Substitutions in a minibinder against a pyridoxamine 5'-phosphate oxidase-like protein

The target is a pyridoxamine 5'-phosphate oxidase-like domain-containing protein from Eubacteriales.

Target sequence: MKMDFLNEFNRIMDGTKNIALATTVEDIPNVRLVNFYYNPENKGVVYFATFKGSSKLLEFSNNDKTAFTTIPVNSSEHVRVINASVQKSNLTIYDLKEEFVKKHPDYEITIAQAGQMLEVYELHFKEANVILGIKQAAKIAL

Starting binder: MTEVERLKKEFAAEMTVLFNLYDALAKYGTGSGEGEFYVLQSMDEVTFNYAYLIKEAKEEERARQ

Predicted structure:
């Protein structure tokens, strides 16, 4: 059976609210959950916002190599990326407000109350592993 | 103002914003708990960051004496 794994990637990224994002500092790993936004028209770029006083920013400046997995809800389907780089975005959370609030309704309050403390970051990746089930998995190019 | 004093003021200001945001989400949010979770996670990360920065600043101050 021939699956359109790019379409399945886009479906999972649209339907999943957060990712577990892994980082390192001097070979010590760290992981946390982030809310993200993905636009299929901008292939291989995930946006997330984080508070400027967060330890994540020290981690990113030390090592921009990251990995992530989506966290499924009521499903075993997921996306896993093991070779992403993180960089600060040229966009602000105000630039992305409409899209973030559409996916994450609580962000209307978060942006209104704390938007000045938020910085937007981008995860850039050229490949993703898409897992739909046993024998239904593929690595796609982006 | 010393670097330690500056960092403590920054930490207090950021934590105040996060506490107020938590309260706003609990009162006016979607009720999912998702926003509150990310605020609590952020508080932990901000605390760890400032604990580290303040420790470094105190060591630099002592080294100058």
């Amino acid at each position: 059976m021939k699956m359109d794994f790019l379409n399945e990637f886009n479906r999972i990224m649209d339907g999943t609210k957060n990712i577990a994002l892994a980082t390192t500092v001097e070979d010590i790993p760290n992981v946390r959950l982030v809310n993200f936004y993905y636009n299929p028209e901008n292939k291989g770029v995930v946006y997330f916002a984080t508070f400027k006083g967060s330890s994540k920013l020290l981690e990113f400046s030390n090592n921009d190599k990251t990995a992530f997995t989506t966290i499924p809800v009521n499903s075993s389907e997921h996306v896993r990326v093991i070779n992403a780089s993180v960089q600060k975005s040229n966009l602000t959370i105000y630039d992305l407000k409409e899209e973030f609030v559409k996916k994450h309704p609580d962000y209307e309050i978060t942006i209104a109350q704390a938007g000045q403390m938020l910085e937007v970051y981008e995860l850039h990746f050229k490949e993703a592993n898409v897992i739909l089930g046993i024998k239904q998995a593929a690595k796609i190019a982006l | 103002m010393t670097e330690v004093e500056r960092l403590k003021k920054e930490f207090a200001a950021e934590m105040t914003v996060l506490f107020n945001l938590y309260d706003a989400l609990a009162k006016y949010g979607t009720g999912s708990g998702e926003g509150e979770f990310y605020v609590l996670q952020s508080m932990d990360e901000v605390t760890f960051n400032y604990a580290y920065l303040i420790k470094e600043a105190k060591e630099e101050e002592r080294a100058r004496q």

All structures and binding effects here are computed by a model rather than measured.

In which direction does R6->K + E14->F push binding? Sharply downward, in the prediction. In the binder's first helix, R6 has no lasting target contact, while E14 hydrogen-bonds to the backbone of target G53 and rests against M117. Phenylalanine cannot make that bond, but this design yields no reliable structure, so the cause is uncertain. The start remains the incumbent, the best design so far.

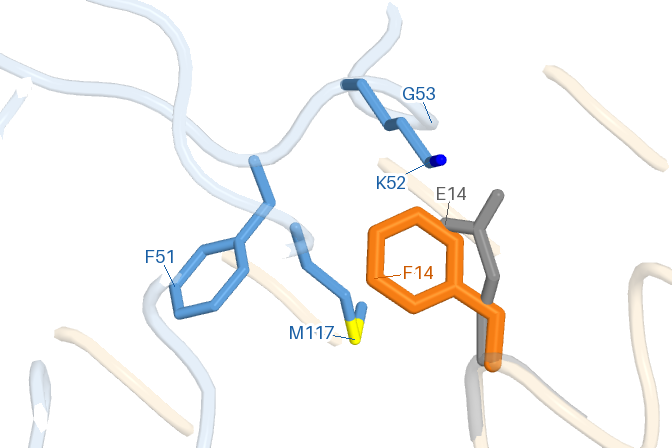
E14->F overlaid on the earlier pose near target G53 and M117, with the old side chain gray, the new one orange and target residues blue. The close-ups each come from a single predicted structure, whose polar contacts are dashed; only those that persist from model to model count as bonds in the text.

If Y38->H + N49->T were the only difference, would binding stay the same? No, it is predicted to increase. In the second helix, histidine preserves tyrosine's hydrogen bonds to target N18 and N35. Threonine keeps a bond to the backbone of target G53, adds one to that of S55 and reaches L58. Either substitution could be responsible, and both carry forward.

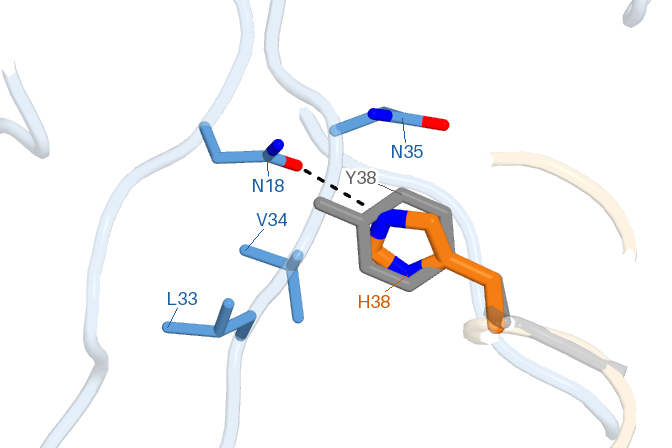
Y38->H with target N18, L33, V34 and N35.

Does L21->F + G29->L bind more tightly or more loosely than the new incumbent? More loosely, as modelled. Phenylalanine retains leucine's contacts with target I109, T110 and Q113 and adds F51, while the new loop leucine finds no stable partner. Binder V17 loses target A114, and binder L25 loses target D106, suggesting that the ring displaces its neighbours.

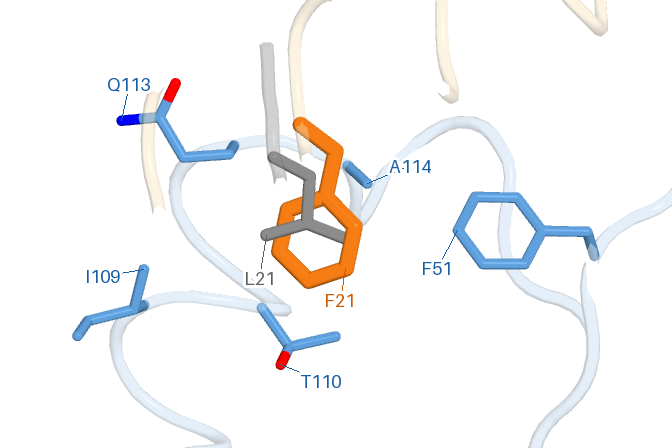
L21->F with target F51, I109, T110 and Q113.

What is the call on L18->I: keep, cut or indifferent? Keep; predicted binding improves. Both side chains lie against target F51 from the first helix, but now binder E14 touches that ring too. Branching closer to the backbone may give a snugger hydrophobic fit. I18 joins the incumbent.

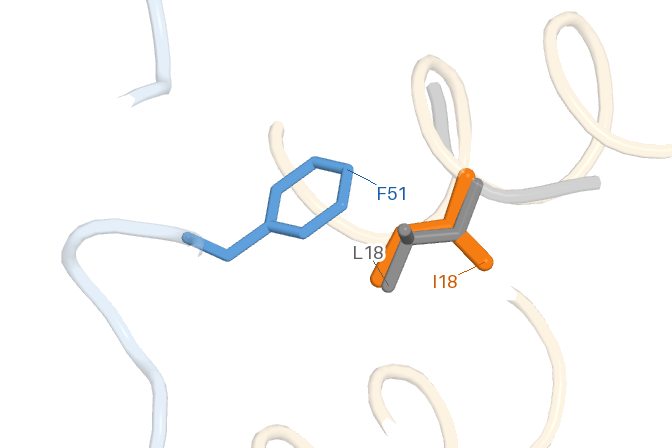
L18->I with target F51.

True or false: L21->N + H38->Q changes binding very little? False; computed binding deteriorates. Asparagine hydrogen-bonds to target T110 but gives up hydrophobic contact with F51 and I109. Glutamine bonds to the backbone of target L33 but loses histidine's bonds to N18 and N35. Either trade could be costly.

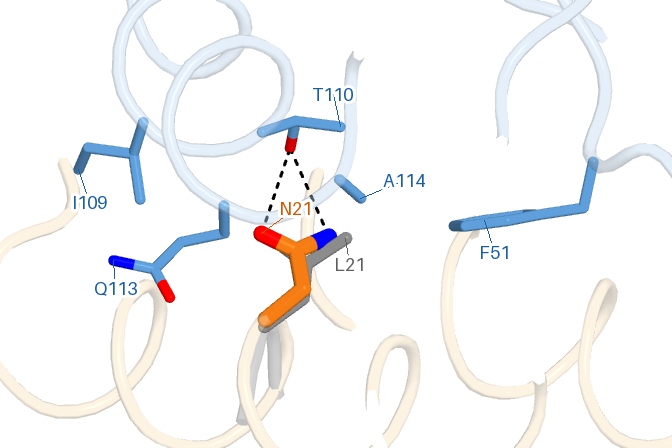
L21->N with target F51, I109, T110 and Q113.

Which way does V17->L + Y28->H move binding? Downward, the model predicts. In the first helix, valine touches target A114 and M117, whereas leucine keeps only M117. Binder position 28 just grazes target I109 with either ring, so a poorer fit at 17 seems the likelier cause.

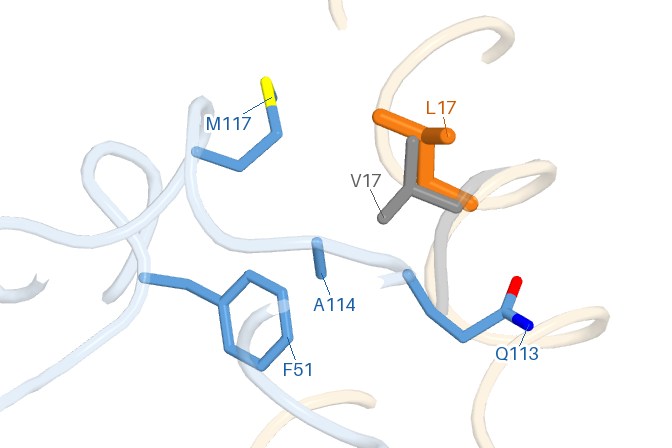
V17->L with target A114 and M117.

With only E34->S + V46->H changed, would binding hold steady? No, it is expected to decrease. In the second helix, E34 forms a salt bridge with target K17 and hydrogen bonds with N18 and N35, all of which the short, neutral serine loses. Histidine touches target G53 as valine does, but binder E14 loses its bond there, possibly through crowding.

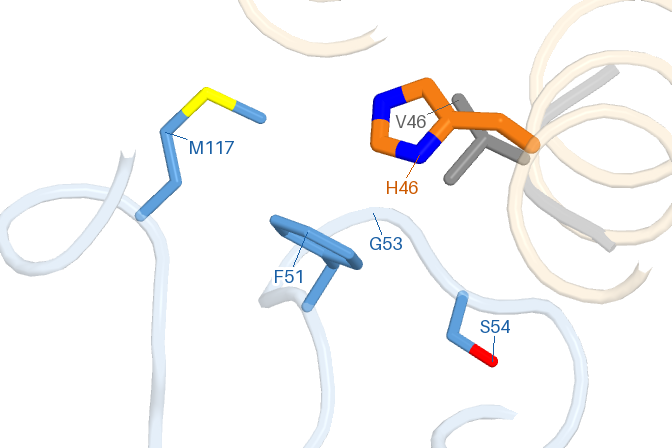
V46->H with target F51, G53 and S54.

Is G29->N + E45->L tighter or looser than the incumbent? Far looser, by prediction. Binder G29 only skims the target, but E45, in the second helix, makes salt bridges with target R32 and K56 and a hydrogen bond with S54. Leucine's side chain can do neither, a plausible explanation, though there is no dependable structure to check it against.

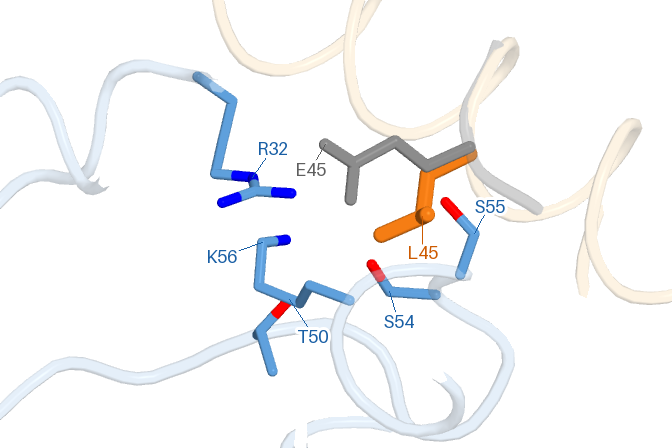
E45->L overlaid on the earlier pose near target R32, S54 and K56.

Keep, cut or indifferent on E34->I? Cut; modelled binding worsens. Isoleucine forfeits the salt bridge to target K17 and merely brushes N18 and N35. Because this substitution comes alone, it is more direct evidence that this polar patch favors glutamate's charge and hydrogen bonds.

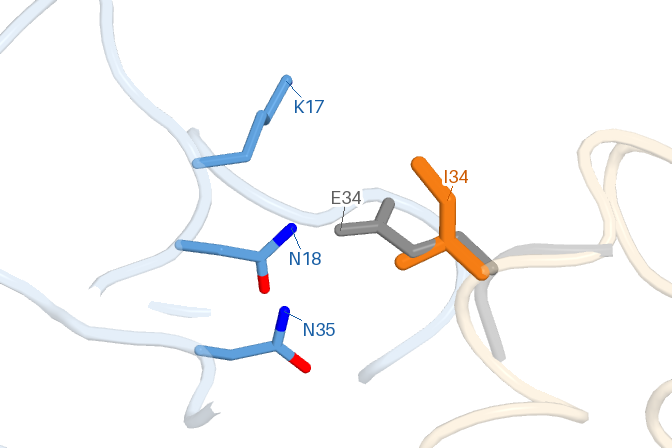
E34->I with target K17, N18 and N35.

True or false: E45->Y + F48->K makes little difference? False; predicted binding weakens. Tyrosine hydrogen-bonds to target N30 and the V31 backbone, but the salt bridges to R32 and K56 disappear. Lysine drops phenylalanine's faint contact with target S55. The new bonds apparently do not make up for the lost charge pairing.

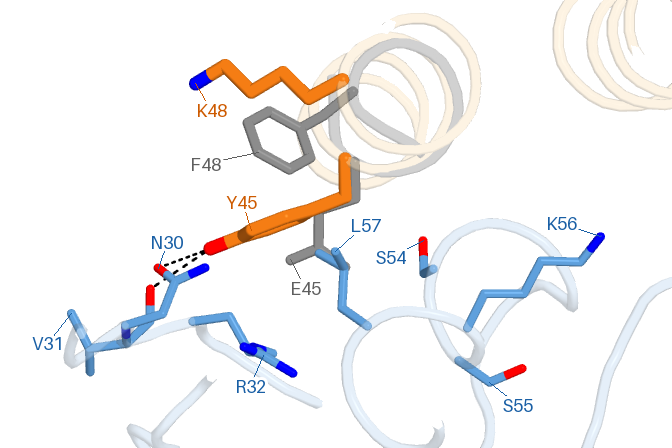
E45->Y + F48->K with target N30, V31, R32, S55 and K56.

Where does V46->P send binding? Steeply downward, as computed. Valine's contact with target G53 gives way to a glancing one with S54. Farther off, binder E34 loses its bonds to target N18 and N35, and binder L21 leaves target F51. Proline lacks a backbone hydrogen-bond donor and probably distorts the second helix.

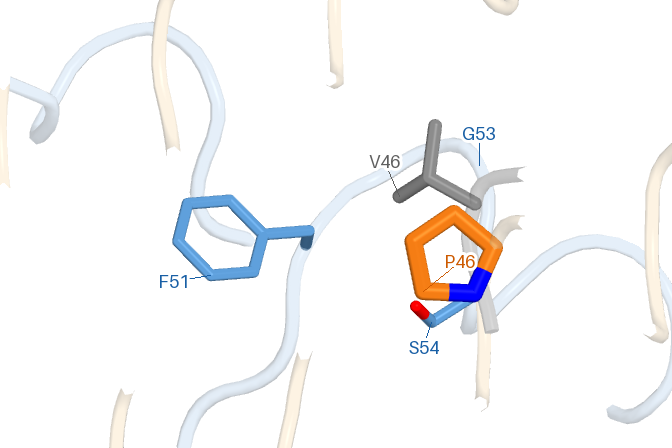
V46->P with target G53 and S54.

Would S42->L alone leave binding unchanged? No, it is predicted to fall. Both residues meet target F51 from the second helix, but with leucine present, binder E14 and L21 lose that ring while binder V17 gains it. The larger side chain seems to disrupt the packing around it.

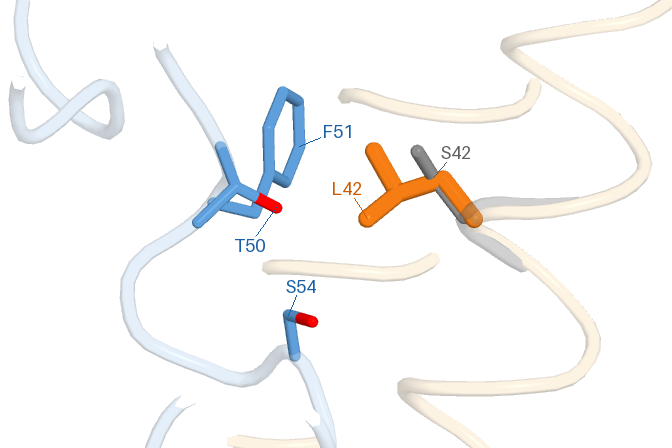
S42->L with target T50, F51 and S54.

Does F37->Y + T49->Q tighten or loosen binding? It loosens it, in the model. Either ring at binder position 37 leans on target L33. Glutamine stays beside target G53 but loses threonine's bonds to the G53 and S55 backbone and its contact with L58. That is the more visible change, although the tyrosine may contribute.

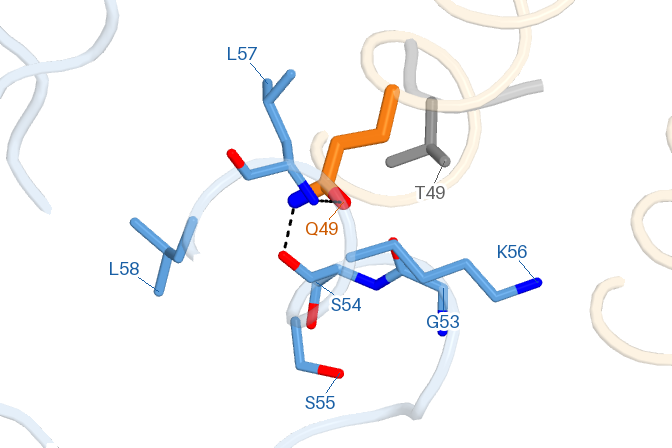
T49->Q with target G53, S54, S55 and L58.

What about Y28->A + T49->I: keep, cut or indifferent? Indifferent; predicted binding is flat, and the incumbent stays. Alanine, like tyrosine, hardly reaches target I109. Isoleucine loses threonine's hydrogen bonds but nestles against target G53, K56 and L57. Both branch near the backbone, so shape and packing may compensate for those bonds.

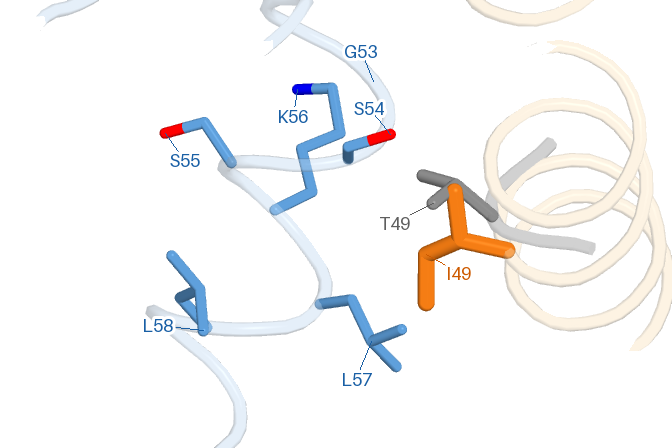
T49->I with target G53, K56 and L57.

True or false: E14->R + G35->S has little effect? False; computed binding improves. Arginine gives up glutamate's bonds to the target backbone and lies along target K52 and M117. Serine, early in the second helix, turns glycine's marginal contact with target D106 into a hydrogen bond and may also steady the helix. Their effects cannot be separated, and both enter the incumbent.

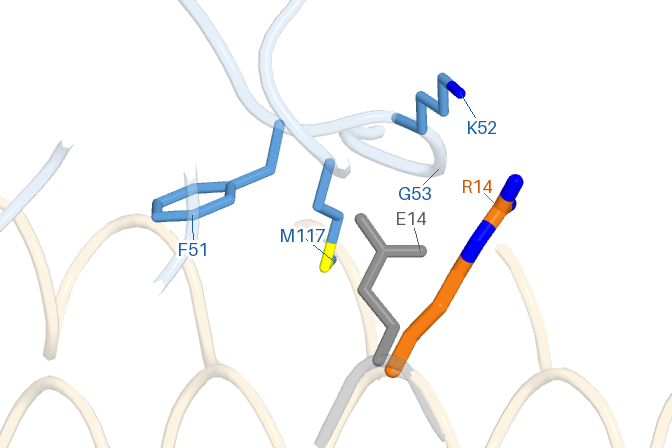
E14->R with target K52, G53 and M117.

In which direction does T30->S push binding? Nowhere; the prediction stays about level, and T30 is retained. Serine preserves this loop residue's backbone and side-chain hydrogen bonds to target D106, losing only some packing. Threonine's extra methyl group appears dispensable.

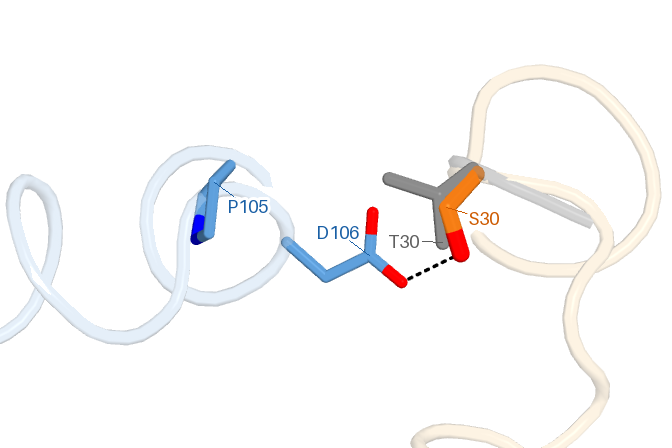
T30->S with target P105 and D106.

If Y28->R + H38->E were the only change, would binding remain the same? No, it is expected to drop. Arginine makes fuller contact with target I109. Glutamate bonds to target N35 and Y107 but abandons N18, L33 and V34. Binder E34 also loses its bonds to target N18 and N35, perhaps because two acids one helical turn apart repel.

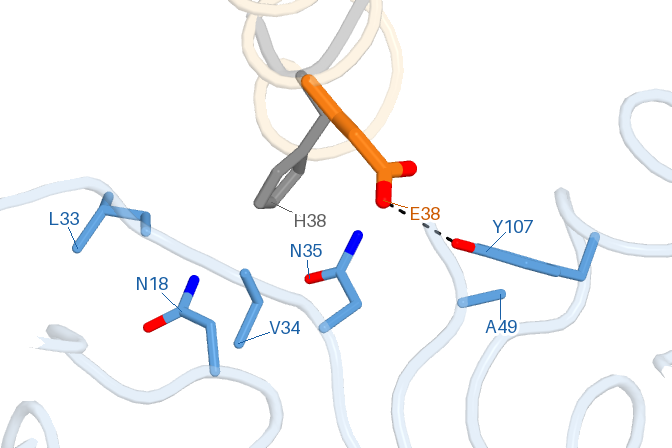
H38->E with target N18, L33, N35 and Y107.

The best design overall carries E14->R + L18->I + G35->S + Y38->H + N49->T. Its interface is confidently modelled, and it is predicted to bind far better than the start.

Final binder: MTEVERLKKEFAARMTVIFNLYDALAKYGTGSGESEFHVLQSMDEVTFTYAYLIKEAKEEERARQ

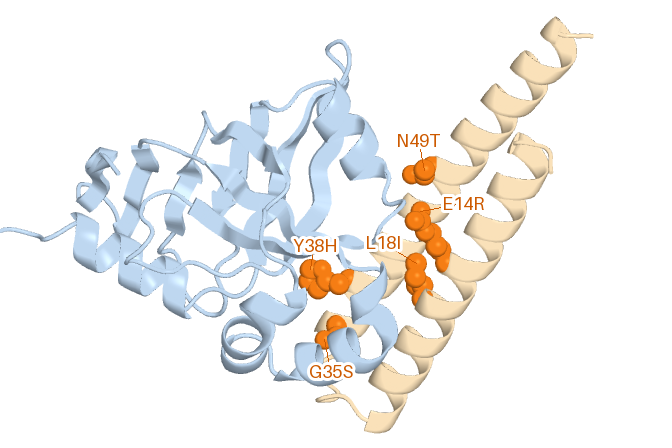
The final complex, with the target pale blue, the binder pale orange and side chains that differ from the start as orange spheres.

The predictions favor moderately sized aliphatic residues on the binder's first helix: V17, I18 and L21 cover the target surface formed by F51, I109, A114 and M117. On the second helix they favor glutamates at 34, facing target K17, and at 45, facing target R32 and K56, along with H38 against the target's strands and a small residue at 42.

A hydroxyl at binder position 30 suits target D106. Binder S35 bonds to the same aspartate and is favored together with R14, while binder position 49 appears to accept threonine or isoleucine. The predictions discourage removing either glutamate, adding an acid at 38 or putting proline at 46. Designs with phenylalanine at 14, asparagine at 21 or extra bulk at 17, 21 or 42 are also predicted to bind less well, though of these only the substitution at 42 is tested alone.